# Designing a minibinder for a cyclophilin TM1367-like protein

The target is a cyclophilin TM1367-like domain-containing protein from Hyphomicrobiales, and the sequence used here may cover just one domain of it.

Target sequence: MSTTVRITIGDTAIDAVCRDTPTARAVVEACPFTAEANVWGEEVFFSAPIDAGDEADQKQVVEPGEIAYWVQGGAIAIGFGPTPASTGDEIRLVAPTNIWADAVGDVRALKAAKAGDPVRVEAV

Starting binder, 66 residues: EVIHMTAKELLKKLTPKNRKALEKVANGEAYSVNNEDGTIVMAADDDTAYMQVGDEYYKVDISEYR

Here is the predicted structure of the unmutated complex.
Amino acid sequence: MSTTVRITIGDTAIDAVCRDTPTARAVVEACPFTAEANVWGEEVFFSAPIDAGDEADQKQVVEPGEIAYWVQGGAIAIGFGPTPASTGDEIRLVAPTNIWADAVGDVRALKAAKAGDPVRVEAV
Amino acid sequence: EVIHMTAKELLKKLTPKNRKALEKVANGEAYSVNNEDGTIVMAADDDTAYMQVGDEYYKVDISEYR
Repeated sequence: MSTTVRITIGDTAIDAVCRDTPTARAVVEACPFTAEANVWGEEVFFSAPIDAGDEADQKQVVEPGEIAYWVQGGAIAIGFGPTPASTGDEIRLVAPTNIWADAVGDVRALKAAKAGDPVRVEAV
Repeated sequence: EVIHMTAKELLKKLTPKNRKALEKVANGEAYSVNNEDGTIVMAADDDTAYMQVGDEYYKVDISEYR
């Protein structure tokens, strides 16, 4: 049985199917919470009120649909295309991140997100 | 396109508000600063930060501040 977290950014909702990781459990335990979106190239990130450490299998270049947590920045990050850190068309995050969930559907829907958009994260 | 330069060079080109943002990250006082105008700066490691100002992206050498 897997847990799904719904991340709503402005008018766009992304369902995230949690992996079995400490970060995912911390996110679920913190739900529901709110934040404000930041736009960073083709990535949306926002603060998460969780306390999670670096996991052994962190990634800096992610696949579409992988939902990340940046430990030092305290932020959940969803990349959907190139960022300022990218080379070519890779989805490269600013630093290695814990991958904690997989998005249902196409994360490129987040192209509609704007800086300052309200974020809501809730277990469903 | 990402423009490469040192923090010292970039600071000379920034508004006072954005200069303060880059200084905080370069000095290790914060991992990121996000201004309300959409300007963002984030530390990648002790040597490198990335900064977005409007449509311009910078890869910034911050090693002299660390």

The site centres on the target's aromatic W40, F45 and W70, with V94 and the loop residues P84 and A85 nearby. At the start, the binder's M42 lies against all three aromatics and V94, while its Y50 meets W40, P84 and A85. The complexes are all computer models, so every binding outcome is a prediction and none is a measurement. Each candidate is made from the best design so far and compared with it.

## 1. A21->V

A21->V is predicted to improve binding greatly and is carried forward. This position, in the binder's second helix, makes no lasting contact with the target as either residue. Valine might fill out the binder's own packing, but the contacts don't explain the gain.

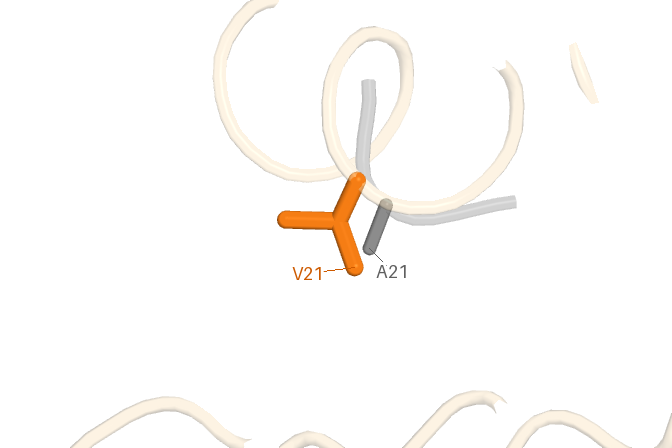
A21->V, with the old side chain gray and the new one orange; target residues, blue in these close-ups, are too distant to appear here. Throughout, dashed lines are the polar contacts of just the one model drawn; the text goes by what most predictions agree on, which may be fewer bonds.

## 2. Y57->F

With Y57->F, binding is predicted to be severely impaired, so tyrosine stays. Both rings, on the binder's fifth strand, rest against the target's P84. Elsewhere, the binder's N34 trades its packing on target N38 and F45 for a hydrogen bond to N38, and binder I40 leaves target W40. The missing hydroxyl may help set the binder's position, though no hydrogen bond from it to the target is evident.

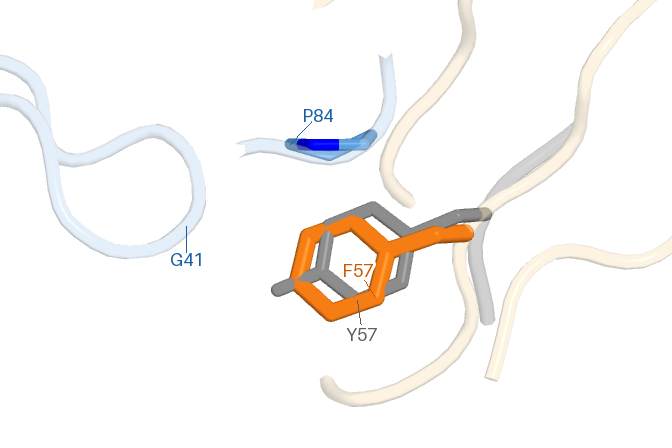
Y57->F beside the target's G41 and P84.

## 3. Y57->L

Y57->L is predicted to impair binding sharply and is dropped. Where tyrosine lay against the target's P84, the leucine variant cannot be docked with confidence. Aromatic rings stack well on proline, but since phenylalanine also fares badly, this position seems to need both ring and hydroxyl.

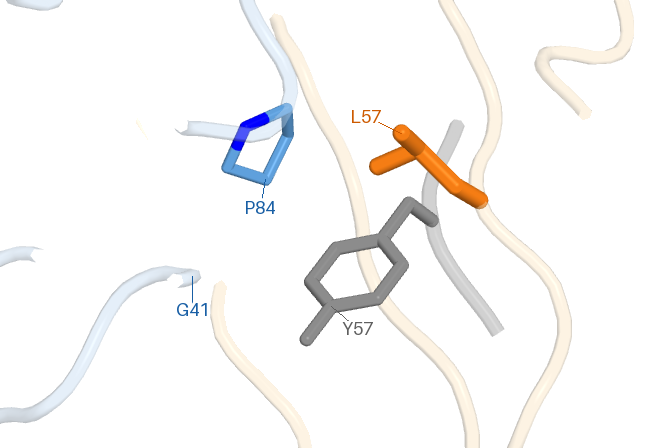
Y57->L near the target's G41 and P84.

## 4. S32->F + M42->W

Together, S32->F + M42->W are predicted to impair binding heavily, and neither is kept. Beforehand, the binder's S32 on strand 2 and M42 on strand 3 both touch the target's W70. Afterwards, there is no reliable model of the complex. Two large rings may crowd this surface, but the blame can't be assigned to either alone.

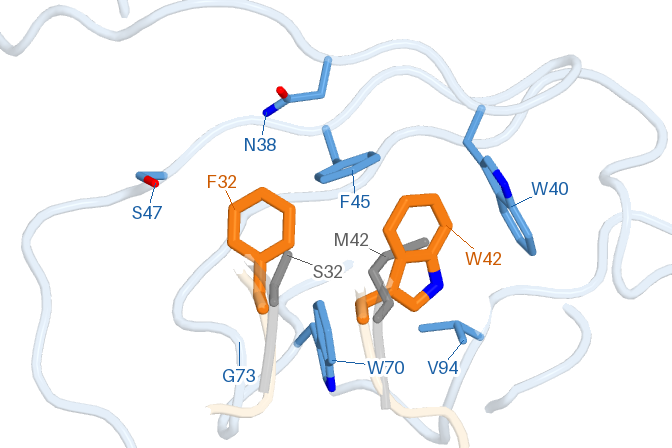
S32->F + M42->W with the target's N38, W40, F45, S47, W70, G73 and V94.

## 5. Y31->F + M42->R

Y31->F + M42->R is predicted to improve binding, and the pair joins the best design so far. The binder's F31, on strand 2, touches the target's Q72 as tyrosine did. Its R42 keeps methionine's contacts with target W40, F45, W70 and V94 and adds a salt bridge to E43.

Arginine suits such a spot because its long stem can lie along aromatic rings while its charged tip reaches an acid. That is a plausible source of the gain, although neither replacement is tested alone.

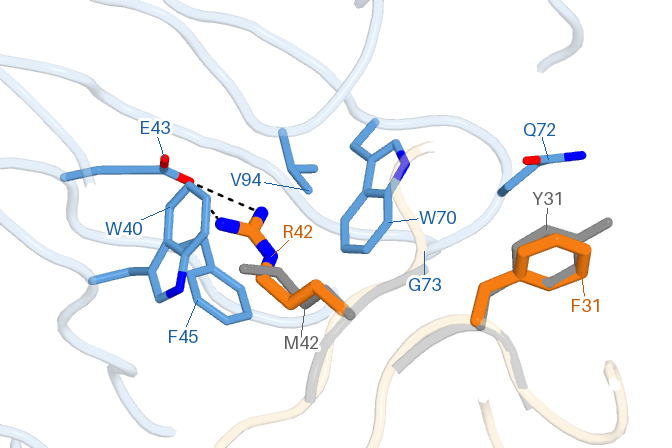
Y31->F + M42->R among the target's W40, E43, F45, W70, Q72, G73 and V94.

## 6. N34->Y

The replacement N34->Y is predicted to impair binding and is set aside. On binder strand 2, asparagine only grazes the target's N38 and F45, and tyrosine grazes just N38. The larger side chain apparently finds no useful surface to cover.

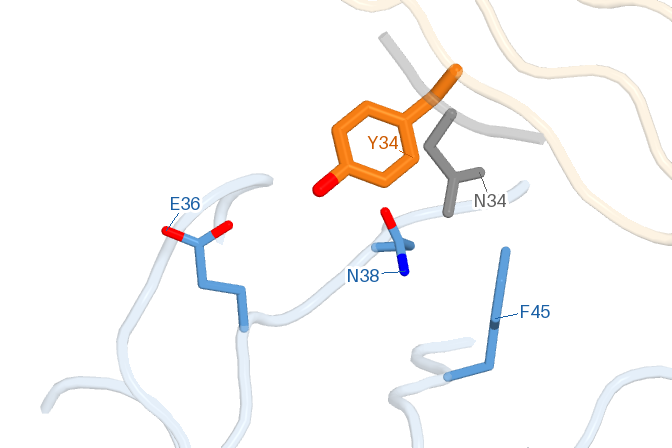
N34->Y near the target's E36, N38 and F45.

## 7. N35->H

Binding is predicted to improve with N35->H, which is retained. The asparagine in this binder loop has no persistent partner on the target, whereas histidine sits against E36 and A115 and hydrogen bonds to N38. A ring that is both flat and polar seems well matched to this edge of the site.

Other contacts rearrange and may contribute. The binder's F31 moves from target Q72 onto F45 and W70, and binder A30 gains W70. Meanwhile, binder S32 leaves W70 and binder V2 leaves target P84.

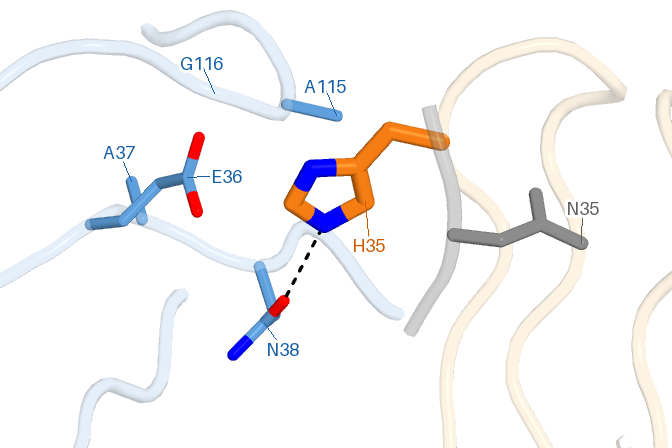
N35->H with the target's E36, A37, N38, A115 and G116, the old binder superimposed on the new pose.

## 8. A30->G

A30->G is predicted to leave binding essentially unchanged, so alanine remains. Its methyl group, in a binder loop, rests on the target's W70 and Q72, while glycine only brushes those two and G73. The binder's H35 also loses its contacts with target E36, N38 and A115. Why these losses cost so little is unclear, which is a reason not to lean too hard on any one modelled contact.

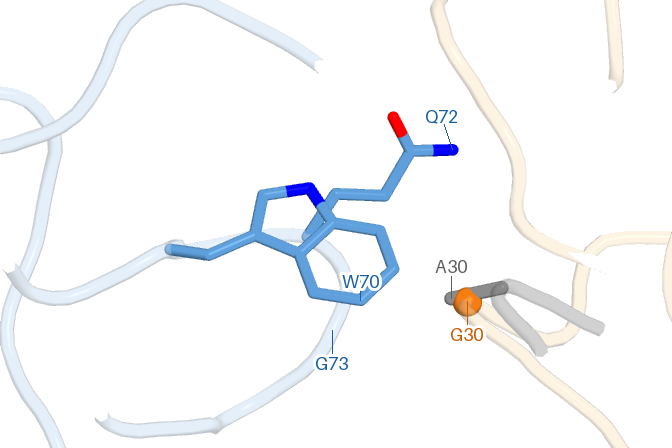
A30->G next to the target's W70, Q72 and G73.

## 9. Y50->W

Y50->W is predicted to impair binding substantially and is not adopted. On binder strand 4, tryptophan reaches the same target residues as tyrosine: W40, P84 and A85. However, binder F31 loses target G73, and binder H35 loses E36 and its hydrogen bond to N38. The bulkier ring may fit only by disturbing the rest of the interface.

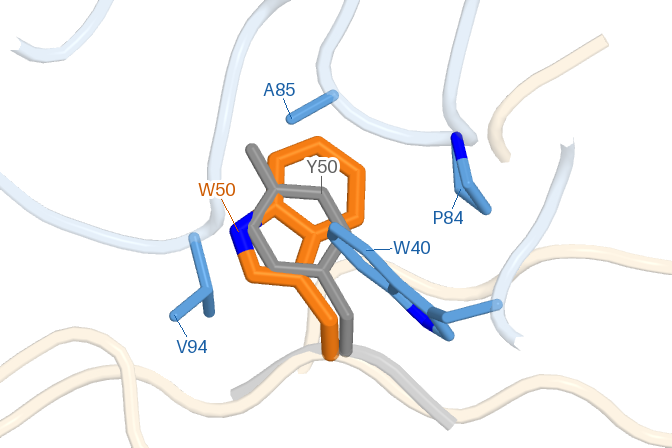
Y50->W with the target's W40, P84, A85 and V94.

## 10. A43->K

A43->K is predicted to improve binding, making this candidate the best design so far. On binder strand 3, alanine makes only glancing contact with the target's W70, Q72 and V94, and lysine does likewise with W70 and V94. No new salt bridge appears, so the benefit may be indirect: binder V2 regains target P84 and binder A44 settles on V94, although binder I40 loses F45.

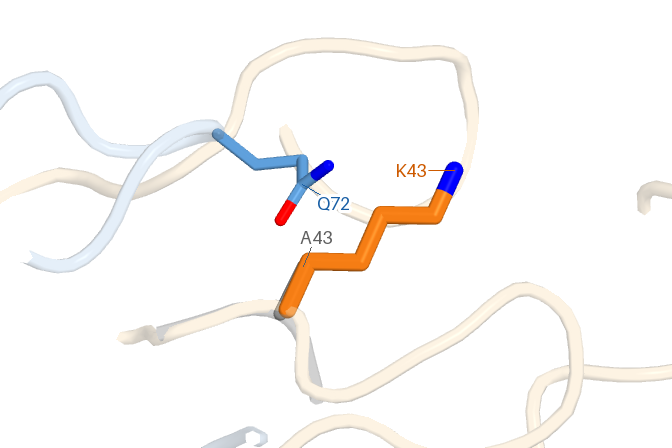
A43->K near the target's Q72.

## 11. Y50->D

For Y50->D, binding is predicted to be strongly impaired, and tyrosine is kept. Aspartate still touches the target's W40 and picks up V94, but gives up P84 and A85. The binder's V2 and A44 also lose their contacts with target P84 and V94, respectively. A short, charged side chain is probably a poor cover for this nonpolar patch.

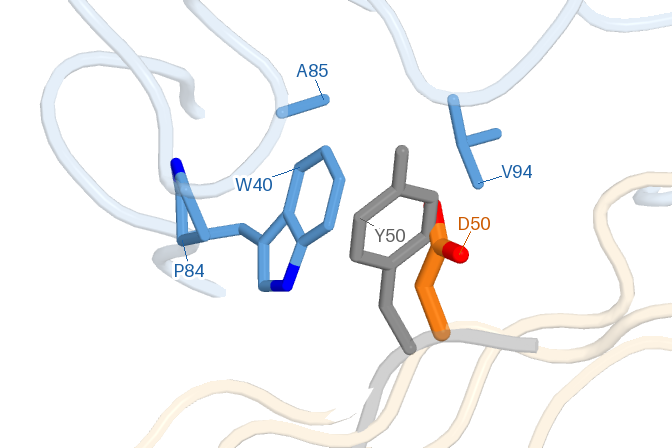
Y50->D with the target's W40, P84, A85 and V94.

## 12. A30->V

A30->V is predicted to impair binding by a wide margin and goes no further. In the best design so far, the binder's A30 contacts the target's Q72, and valine adds W70, so more contact is not automatically better. Given that glycine is tolerated, branching may crowd the interface or strain the binder's loop.

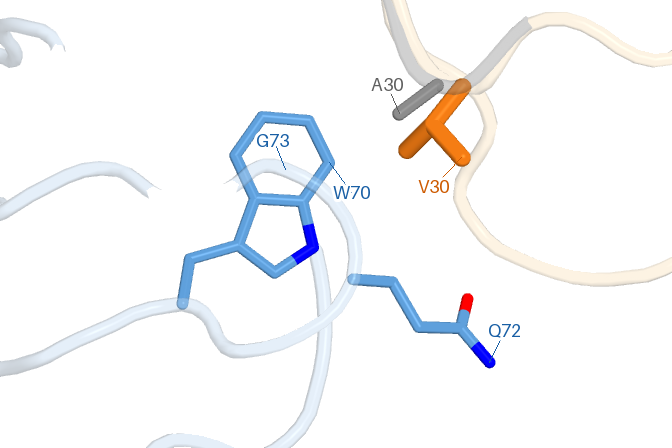
A30->V beside the target's W70, Q72 and G73.

## 13. R42->Y

R42->Y is predicted to impair binding drastically, so arginine stays. The binder's R42 spans the target's W40, F45, W70 and V94 and pairs with E43, whereas the tyrosine variant finds no convincing placement. A rigid, neutral ring cannot form the salt bridge and presumably cannot bend to follow this surface.

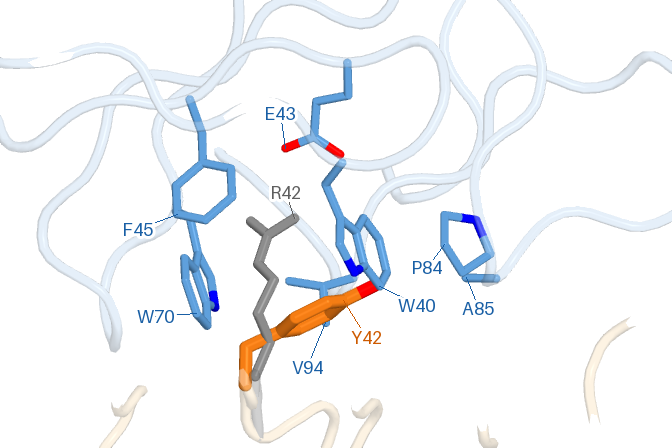
R42->Y with the target's W40, E43, F45, W70, P84, A85 and V94, the variant superimposed on the earlier design's pose.

## 14. I40->N

I40->N is predicted to make little difference to binding and is not carried forward. Isoleucine, on binder strand 3, lies against the target's W40, while asparagine only skims V39 and W40.

The binder also shifts. Its F31 exchanges target F45, W70 and G73 for Q72, its S32 meets W70, and its N34 meets N38. These new contacts may offset the lost ones.

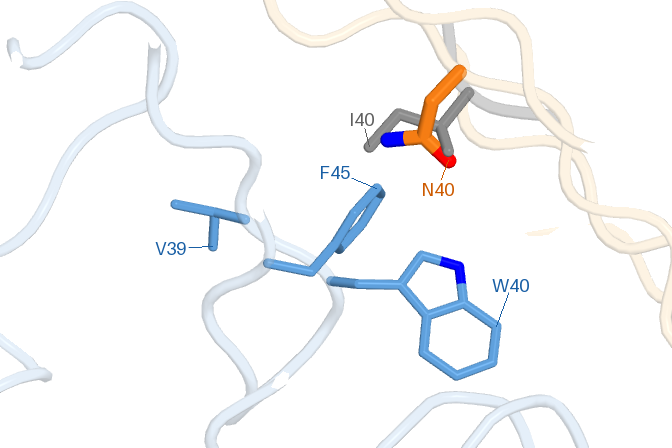
I40->N near the target's V39, W40 and F45.

## 15. Y50->M

With Y50->M, binding is predicted to be impaired, and the replacement is discarded. Methionine preserves the contacts with the target's W40, P84 and A85, but binder V2 comes off P84 and binder A44 off V94. The penalty is smaller than for tryptophan or aspartate, suggesting that a mid-sized nonpolar chain partly substitutes for tyrosine's flat ring.

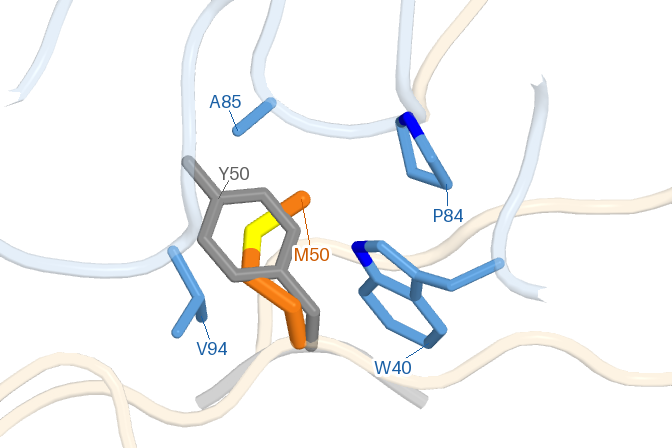
Y50->M with the target's W40, P84, A85 and V94.

## 16. R42->F

R42->F is predicted to impair binding severely and is left out. Arginine's packing against the target's aromatics and its salt bridge to E43 give way to a complex too uncertain to interpret. Methionine and arginine both dock from this position, while no variant with an aromatic here does, which points to a need for a long, flexible chain.

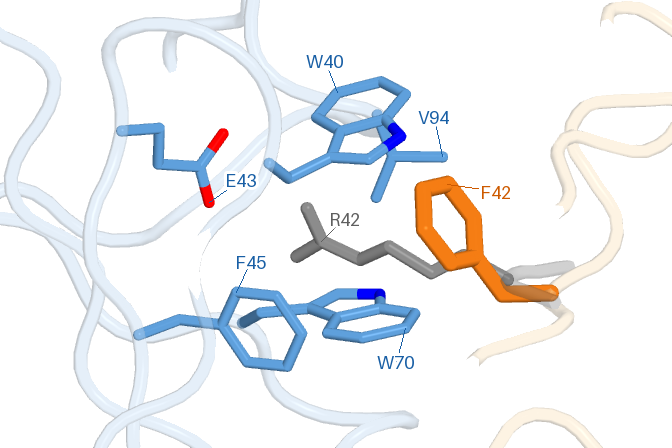
R42->F among the target's W40, E43, F45, W70 and V94.

## The resulting design

The best design overall is candidate 10, which carries A21->V + Y31->F + N35->H + M42->R + A43->K. It is predicted to bind far better than the starting design, and its interface is modelled with confidence.

Final sequence: EVIHMTAKELLKKLTPKNRKVLEKVANGEAFSVNHEDGTIVRKADDDTAYMQVGDEYYKVDISEYR

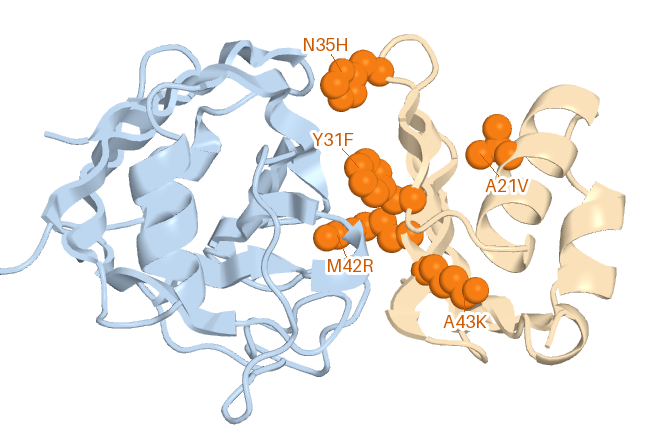
The whole final complex, with the target pale blue, the binder pale orange and the side chains that differ from the start as orange spheres.

## What this target wants from a binder

The predictions favor a long, flexible side chain at binder position 42, lying across the target's W40, F45, W70 and V94, with arginine also reaching E43. They favor tyrosine at binder positions 50 and 57, both against target P84, with Y50 also covering W40 and A85.

Around this core, the binder's F31 covers target F45, W70 and G73, though its separate contribution is untested. Histidine is favored at binder position 35, where in the final model it hydrogen bonds to target N38 and the backbone of A37 and touches E36, A115 and G116. The binder's V21 and K43 are favored too, without a clear direct contact to explain either. Binder position 30 does best small, while position 40 tolerates a polar residue.

The models argue against aromatics at binder position 42, tyrosine at 34, valine at 30, and every replacement tried for Y50 or Y57. On this aromatic surface, they favor a close match in shape over extra hydrophobic bulk.